Client: A tryptophan on one of the target's loops stands out at this site. The target is an HTH crp-type domain-containing protein from Sphingomonadales, possibly just one domain of it, and the binder is a nanobody.

Target sequence: MSSGGTEDGMSQEGITPFLRVLRLILHSFLRQRMAWPGQRPEDMDIAFDIEAMAGTVGLSTGDMAAALDQLTGGGLIFWQNGVLRVMDPDGLVDAARVDPAQLSDWLSN

Starting nanobody: EVQLVESGGGLVQTGDSLRLSCAASGSISSKAIMAWFRQAPGKQRELVARVLSDGSTFYADFAKVRFTISRDTAKQTVYLQMSSLRPEDTAVYYCAVSENFRSYWGQGTQVTVSS

Here is the predicted structure of the unmutated complex.
């Protein structure tokens, strides 16, 4: 029963909703680092409106909150009150399964 | 569309104080992060300070003692109170807002500190 169309977590090119969340966070982190330099990763905060971001990756707000809680519990991020901080950038890169070409593209754009 | 307009820059003497203001036109998220950056001639743009929606702040080392960032959420405005200004603070100061993976920048306001 996946949605037969597109937005089901497993139907879109093998990318689960959880993986899409990880990639959204990593991309946001890299873009913020490039746009707002001069902060260490652990000092850099990302404004993260959970409702808007859930819509971006096709999740309910509740499912997004659960994903963020899981990532916080696993030590990859800290998320509270609309602000996200990446606690383990290397772990995030690994978990997001971003190949070198994709990462290079994000850093160049 | 969000536009940021800085004001309050100018020519001052060493030791003076100056207050910069930046107002956002258009609606920004109540969770947005607001910040000040500066760029001195021949140098890269650098963070001065930023403030979160709950009022929490972060300052670059050079700013921690002499500068204070604050915000007025109702006016969508961020301020930078600068004290004990020195010639090395001479720079264009830029207002910035970050929300939901987007960054907005003002055109900058010149601060020049003479000896």
């Amino acid at each position: 029963m996946s949605s037969g169309g597109t937005e089901d977590g497993m139907s879109q090119e093998g990318i689960t909703p959880f993986l899409r969340v990880l990639r959204l966070i990593l991309h946001s982190f890299l873009r913020q680092r490039m746009a707002w330099p001069g902060q260490r990763p652990e000092d850099m905060d990302i404004a993260f409106d959970i409702e808007a971001m859930a819509g971006t990756v096709g999740l309910s707000t509740g499912d997004m909150a659960a994903a963020l809680d899981q990532l916080t519990g696993g030590g990859l991020i800290f998320w509270q009150n609309g602000v996200l901080r990446v606690m383990d950038p290397d772990g995030l890169v690994d978990a997001a399964r971003v190949d070198p070409a994709q990462l290079s593209d994000w850093l160049s754009n | 569309e969000v536009q940021l307009v800085e004001s309050g820059g100018g020519l001052v003497q060493t030791g003076d104080s100056l207050r910069l203001s930046c107002a956002a036109s258009g609606s920004i998220s109540s969770k947005a992060i607001m910040a000040w950056f500066r760029q001195a001639p021949g140098k890269q743009r650098e963070l001065v300070a930023r403030v979160l929606s709950d009022g929490s702040t972060f300052y670059a080392d050079f700013a921690k003692v002499r500068f204070t960032i604050s915000r007025d959420t109702a006016k969508q405005t961020v301020y930078l109170q600068m004290s004990s200004l020195r010639p090395e603070d001479t720079a264009v100061y830029y207002c910035a807002v970050s929300e939901n993976f987007r960054s907005y920048w003002g055109q900058g306001t010149q601060v020049t500190v003479s000896s």

Consultant: That is the target's Trp36, surrounded by binder Ile33, Ala35, Phe37, Ala96, Ser98 and Trp105. Numbering runs sequentially along each chain, not by an antibody scheme. Every structure and verdict here is a prediction, with no affinity measured. Each candidate is compared with the reference, the best design so far.

Client: What about R50Y? Binder Arg50, in CDR2, forms a salt bridge with target Asp45 but lies near the like-charged target Arg85.

Consultant: The mutation is computed to be unfavorable. The candidate cannot be placed reliably on the target. Tyrosine has no positive charge to offer Asp45, which probably costs more than relieving the repulsion gains.

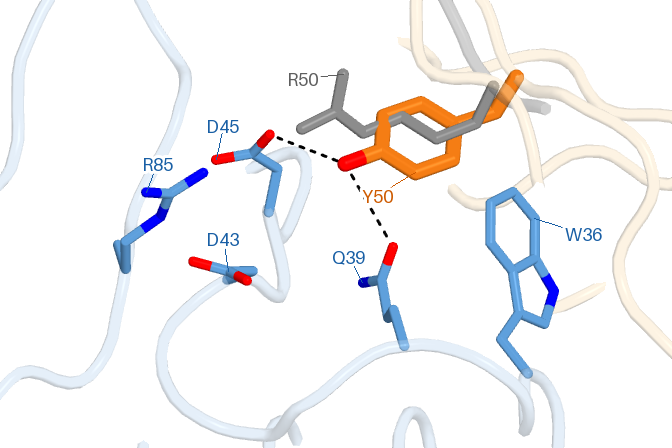
R50Y near target Asp45 and Arg85, with the old side chain gray, the new one orange and target residues blue. Only one of the repeated predictions is pictured each time, with dashes for its possible hydrogen bonds; only those that persist from model to model count as bonds in the text.

Client: And A35S with L52V? Binder Ala35 rests against target Trp36, and binder Leu52 against target Asp45 and Val83.

Consultant: Together they are computed to be strongly unfavorable, leaving the binding geometry uncertain. Serine adds polarity beside an aromatic ring and valine has less reach than leucine, so either could be responsible.

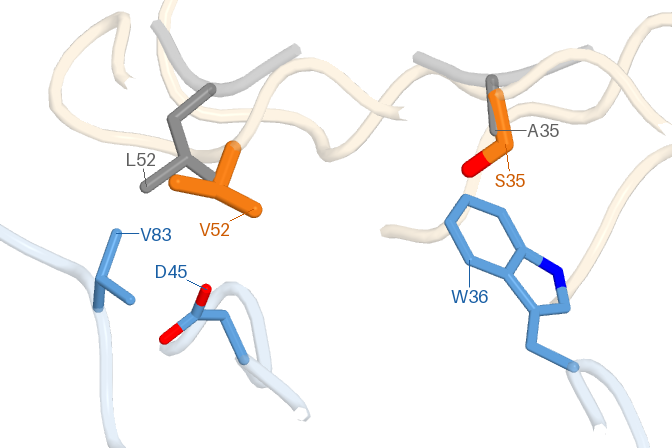
L52V and A35S laid onto the reference pose, with target Trp36, Asp45 and Val83.

Client: N100G changes CDR3. Binder Asn100 hydrogen-bonds to the backbones of target Ala47 and Asp49 and touches target Met53.

Consultant: This one is computed to be favorable and becomes the reference. Glycine itself only brushes the target, but binder Ser29 and Lys31 now reach target Asp49, and binder Arg50 hydrogen-bonds to target Gln39. Binder Phe58 and Ser103 lose their contacts with target Asp43 and Trp36, respectively. A small, flexible residue may let the loops settle better overall.

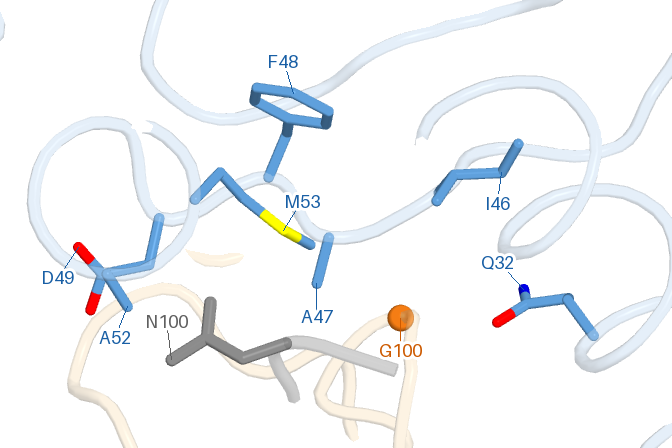
N100G beside target Ala47, Asp49 and Met53.

Client: How does S98H fare? Binder Ser98 hydrogen-bonds to target Gln32 and lies against target Trp36.

Consultant: It is computed to be very unfavorable, and no dependable complex emerges. Histidine can also make hydrogen bonds, but its ring probably needs more room than there is beside Trp36.

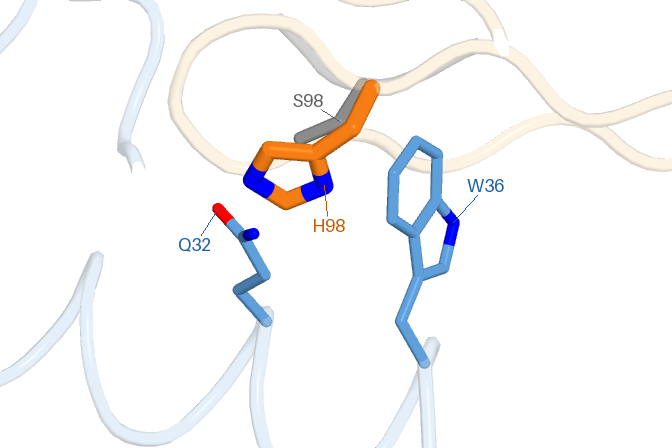
S98H with target Gln32 and Trp36.

Client: Take M34F with G100E. Binder Met34 grazes target Trp36, while binder Gly100 lightly touches target residues including Ile46 and Ala47.

Consultant: The pair is computed to be markedly unfavorable, with no trustworthy placement. Glutamate would bring bulk and negative charge near target Asp49, while phenylalanine might disturb the nanobody's own core. Their effects cannot be separated.

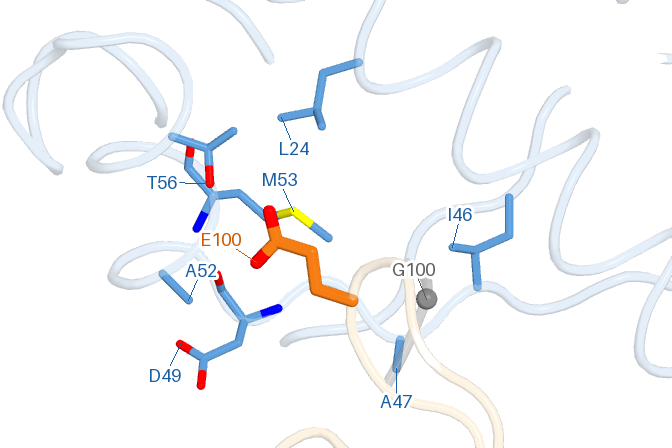
G100E laid onto the reference pose, near target Ala47, Asp49 and Met53.

Client: What of A32L with L52I? Binder Ala32 only skims target Ala47, and binder Leu52 contacts target Asp45 and Val83.

Consultant: The combination is computed to be strongly unfavorable, and its docking is unresolved. Leucine may crowd position 32. Alternatively, position 52 may dislike branching next to the backbone, which isoleucine shares with the earlier valine.

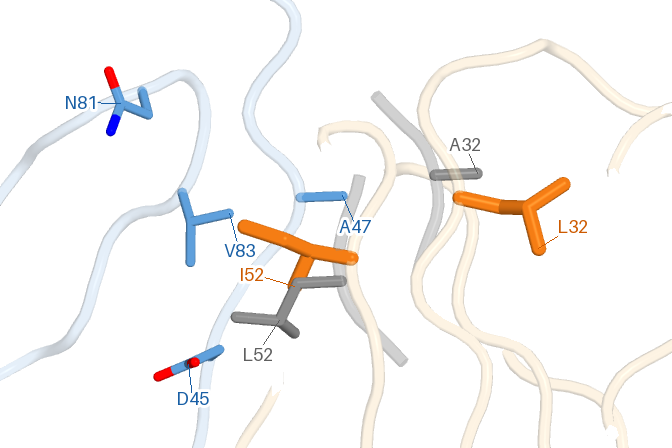
L52I and A32L with target Asp45, Ala47 and Val83.

Client: Consider S98L with E99S. Binder Ser98 meets target Gln32 and Trp36, whereas binder Glu99 just brushes target Ala47 and Met53.

Consultant: These are computed to be highly unfavorable, without a reliable model of the complex. Like histidine, leucine may overfill position 98, though the loss of Glu99 could also contribute.

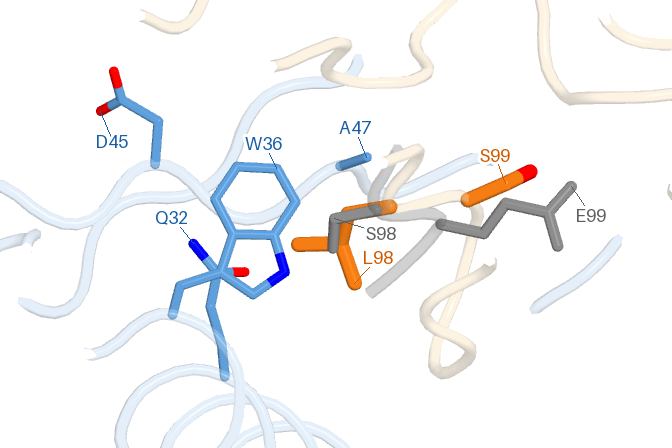
S98L and E99S with target Gln32, Trp36 and Ala47.

Client: How about K31V with S103Y? Binder Lys31 lies against target Asp49 and Gly82, and binder Ser103 now only grazes target Ala35 and Trp36.

Consultant: This candidate is computed to be strongly favorable and takes over as the reference. Binder Val31 keeps the lysine's contacts. Binder Tyr103 spreads over target Arg31, Gln32, Ala35 and Trp36, and hydrogen-bonds to Gln32, including its backbone. Binder Phe58 regains target Asp43, while binder Arg50 loses hydrogen bonds to target Gln39 and Asp43. An aromatic ring covering the helix is the likelier source of the gain, but this pair cannot establish that.

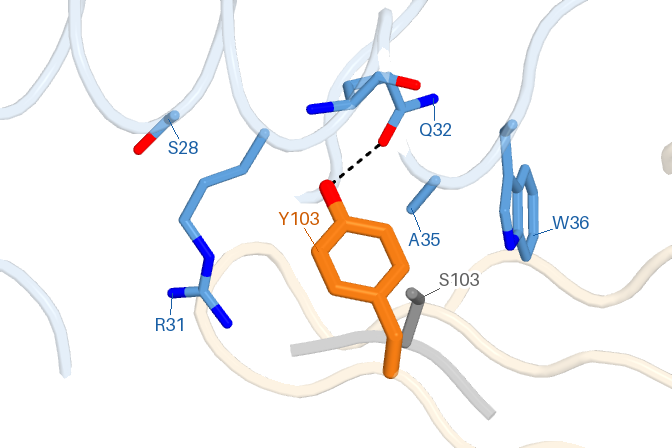
S103Y with target Arg31, Gln32, Ala35 and Trp36.

Client: And F58N with Y103W? Binder Phe58 touches target Gln39 and Asp43, and binder Tyr103 covers that helix and target Trp36.

Consultant: That is computed to be very unfavorable, with the binder's position left in doubt. Asparagine gives up a broad ring surface, and tryptophan is larger than tyrosine and lacks its hydroxyl. Either might spoil the fit.

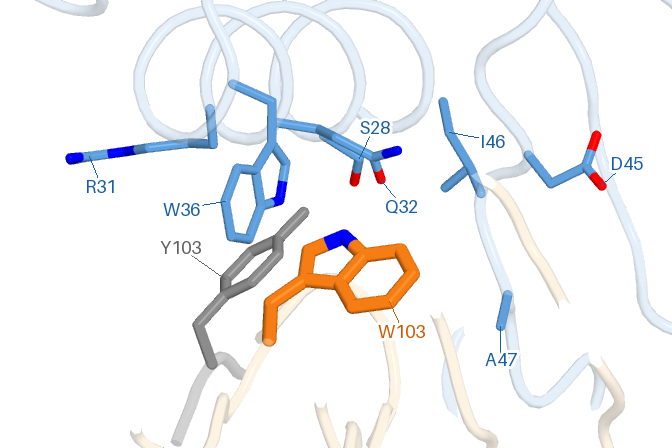
Y103W with target Arg31, Gln32 and Trp36.

Client: What happens with R50K and F101L? Binder Arg50 pairs with target Asp45, near target Arg85. Binder Phe101 touches target Ala52 and Met53, and its backbone hydrogen-bonds to target Arg31.

Consultant: The mutations are computed to be favorable, and both carry into the new reference. Binder Lys50 keeps the salt bridge, hydrogen-bonds to target Gln39 and the Asp43 backbone, and no longer sits close to Arg85. Binder Leu101 keeps the backbone bond and settles against target His27 and Ser28. A more compact cation may suit this spot, though leucine could share the credit.

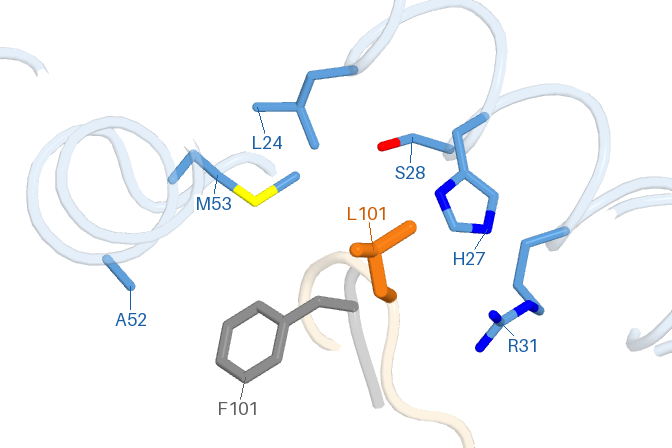
F101L with target His27, Ser28, Arg31, Ala52 and Met53.

Client: Take A32I with I33Y, in CDR1. Binder Ala32 skims target Ala47, and binder Ile33 sits against target Trp36, Asp45 and Ala47.

Consultant: They are computed to be strongly unfavorable, and no credible arrangement results. Both add bulk where the fit already looks snug, so crowding is plausible at either position.

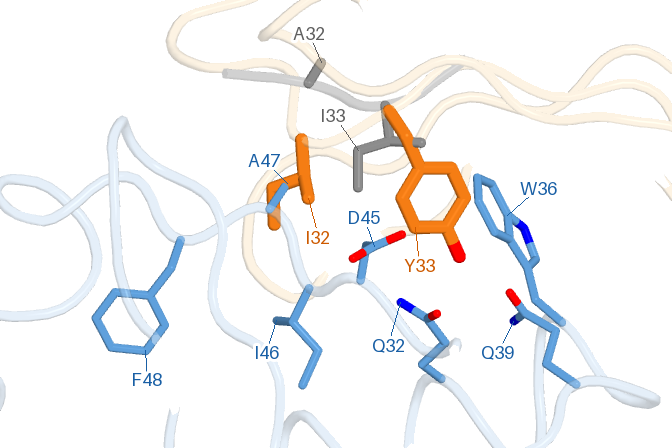
I33Y and A32I laid onto the reference pose, with target Trp36, Asp45 and Ala47.

Client: What about V31Y with G100V? Binder Val31 contacts target Ala47, Asp49 and Gly82, and binder Gly100 now bonds backbone to backbone with Ala47.

Consultant: This pairing is computed to be markedly unfavorable. Binder Tyr31 loses Ala47, and binder Val100 trades the backbone bond for contact with target Ala52 and Met53. Despite new hydrogen bonds to target Gln32, binder Ser29, Leu101 and Tyr103 lose their links to target Asp49, Arg31 and Trp36, respectively. The larger side chains seem to shift the loops out of place.

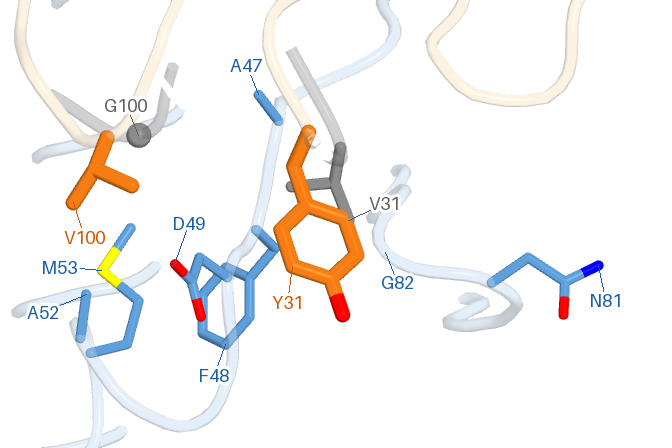
V31Y and G100V with target Ala47, Asp49, Met53 and Gly82.

Client: And A35W alone? Binder Ala35 sets its methyl group against target Trp36.

Consultant: The mutation is computed to be highly unfavorable, with no convincing complex. The added ring probably takes up space that the target's own tryptophan needs.

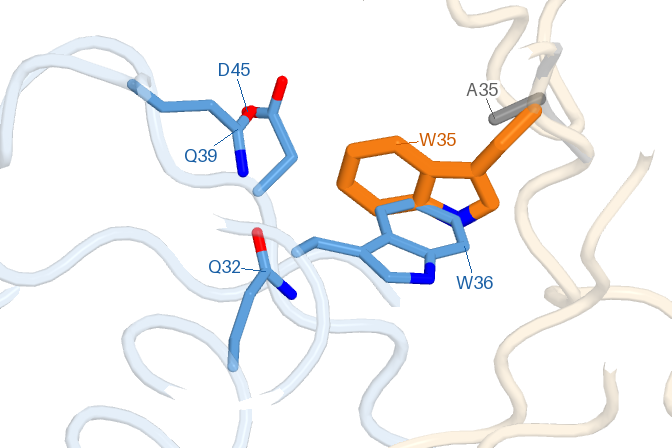
A35W laid onto the reference pose, with target Trp36 and Gln39.

Client: How does Y103A do? Binder Tyr103 lies across target Arg31, Gln32, Ala35 and Trp36, with a hydrogen bond to Gln32.

Consultant: It is computed to be unfavorable. Alanine keeps only a faint touch on target Ala35. New contacts elsewhere, including a hydrogen bond from binder Ser98 to target Gln32, do not compensate. This single mutation isolates the tyrosine's value, which probably comes from both coverage and hydrogen bonding.

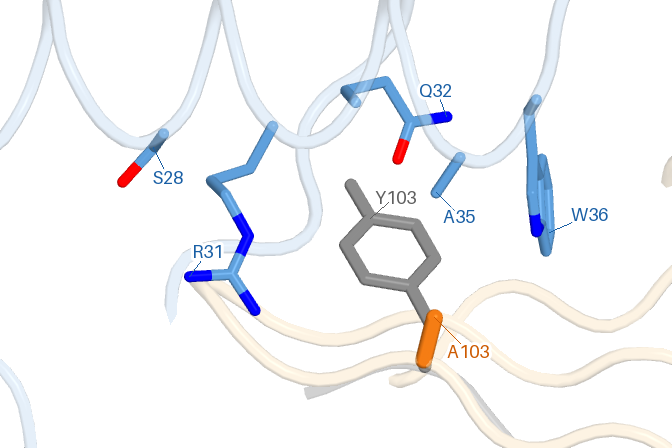
Y103A with target Arg31, Gln32, Ala35 and Trp36.

Client: Consider F58V with V97A. Binder Phe58 rests on target Asp43, and binder Val97 grazes target Trp36.

Consultant: Together these are computed to be unfavorable. Binder Val58 leaves Asp43 and merely brushes target Asp45, while binder Ala97 still grazes Trp36. Lost reach at position 58 is the visible explanation, although position 97 could matter for loop shape.

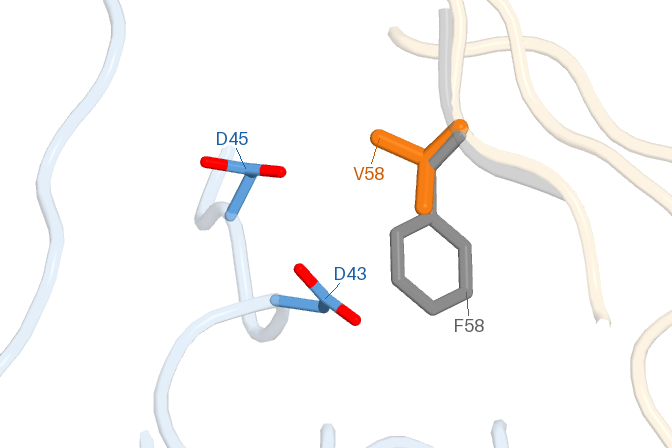
F58V with target Asp43 and Asp45.

Client: What of L101I with Y103W? Binder Leu101 touches target His27 and Ser28 and bonds to target Arg31, while binder Tyr103 spans target Arg31, Gln32, Ala35 and Trp36.

Consultant: The candidate is computed to be strongly unfavorable. Binder Ile101 retains only target Ser28, and binder Trp103 only target Ala35. Binder Leu52, Phe58 and Trp105 also lose contacts, suggesting that a poorer CDR3 fit unsettles the wider interface. Neither mutation can be blamed alone.

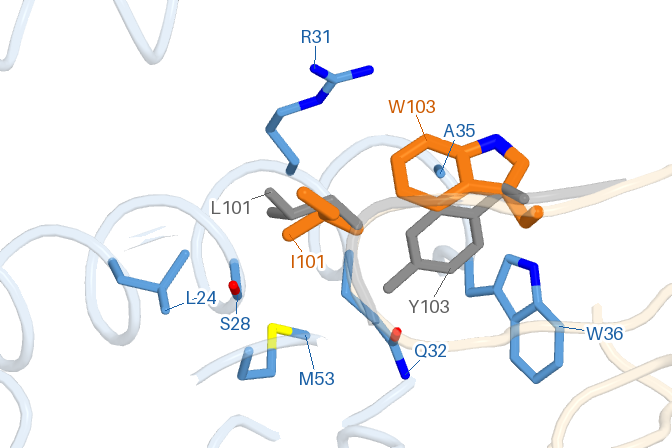
Y103W and L101I with target Ser28, Arg31, Ala35 and Trp36.

Client: And K50R with Y103T? Binder Lys50 engages target Gln39, Asp43 and Asp45, and binder Tyr103 covers the helix and target Trp36.

Consultant: These are computed to be very unfavorable. Binder Arg50 keeps the salt bridge but drops the hydrogen bonds and again approaches target Arg85. Binder Thr103 touches target Ala35 and Trp36 without reaching Arg31 or Gln32, and binder Leu101 loses its backbone bond. Both mutations plausibly contribute.

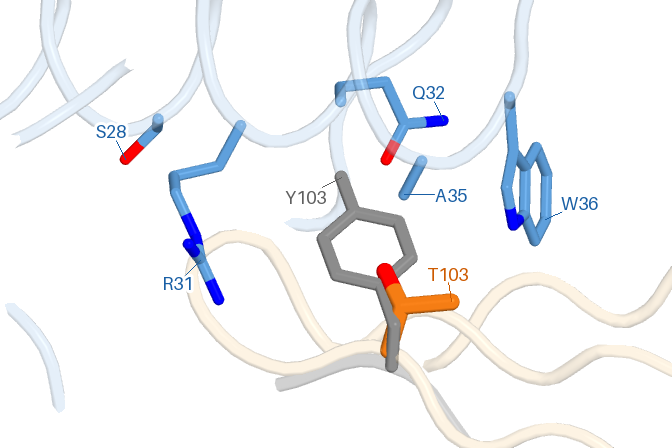
Y103T with target Arg31, Gln32, Ala35 and Trp36.

Client: How about S98Y with E99Q? Binder Ser98 sits against target Trp36, and binder Glu99 skims target Ala47.

Consultant: The pair is computed to be highly unfavorable, and the binding mode is uncertain. Tyrosine fits the pattern of large residues faring poorly at position 98, though removing Glu99's charge may matter too.

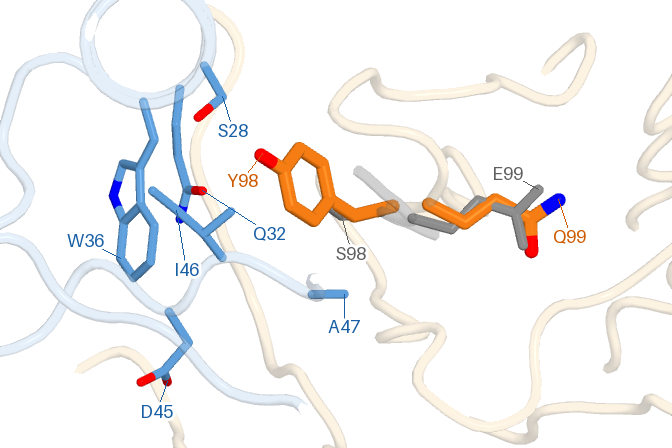
S98Y and E99Q with target Gln32, Trp36 and Ala47.

Client: What about S29D with S98A? Binder Ser29 hydrogen-bonds to target Asp49, and binder Ser98 contacts target Trp36.

Consultant: This combination is computed to be unfavorable. Binder Ala98 still lies against Trp36, but binder Asp29 replaces the hydrogen bond with a negative charge near Asp49. Repulsion is the likelier cause, though the missing hydroxyl at position 98 cannot be ruled out.

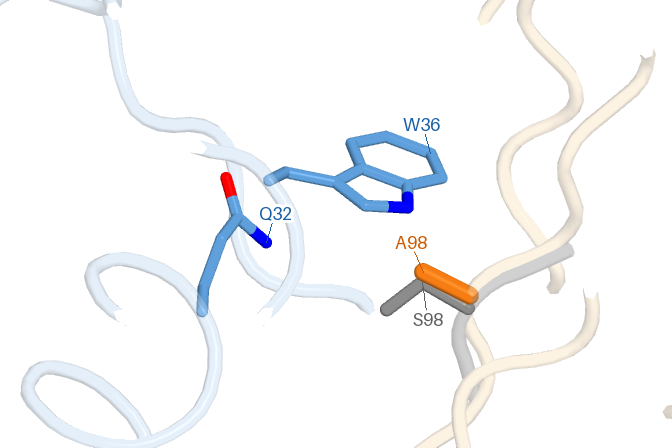
S98A with target Gln32 and Trp36.

Client: Which design comes out best overall?

Consultant: The one carrying K31V, R50K, N100G, F101L and S103Y. It is computed to be much more favorable than the start, with a confidently predicted interface.

Final nanobody: EVQLVESGGGLVQTGDSLRLSCAASGSISSVAIMAWFRQAPGKQRELVAKVLSDGSTFYADFAKVRFTISRDTAKQTVYLQMSSLRPEDTAVYYCAVSEGLRYYWGQGTQVTVSS

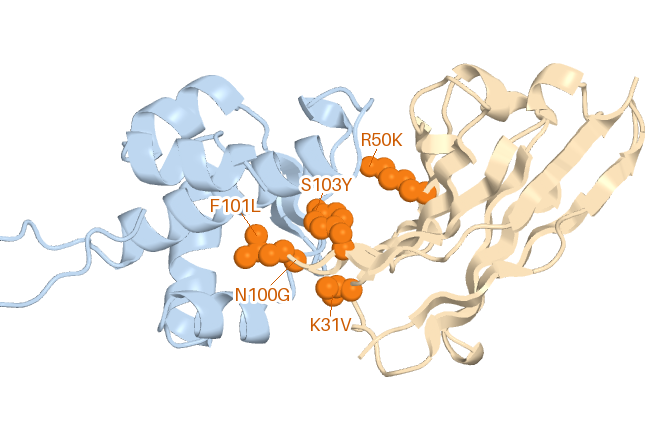
The whole final complex, with the target pale blue, the binder pale orange and side chains that differ from the start as orange spheres.

Client: So what does this target want from a binder?

Consultant: The predictions favor a snug pocket for target Trp36, with small residues at binder positions 35 and 98, lined by Ile33, Phe37, Ala96 and Trp105. Along the target's helix they favor binder Tyr103, for ring contact and a hydrogen bond to target Gln32, alongside binder Leu101. Glycine at binder position 100 lets the backbone pair with target Ala47.

On the acidic loop, they favor a positive charge at binder position 50 facing target Asp45, preferably lysine, and a neutral hydrogen-bond donor at 29 facing target Asp49. Binder Val31, Leu52 and Phe58 supply the surrounding packing. The preferences for these three, for Ser29 and Leu101, and for lysine over arginine rest on paired mutations and are less certain.

The predictions argue against bulk at binder positions 35 and 98, and more tentatively at 32, 33 and 100. They also disfavor negative charge near target Asp49, and alanine, threonine or tryptophan in place of binder Tyr103.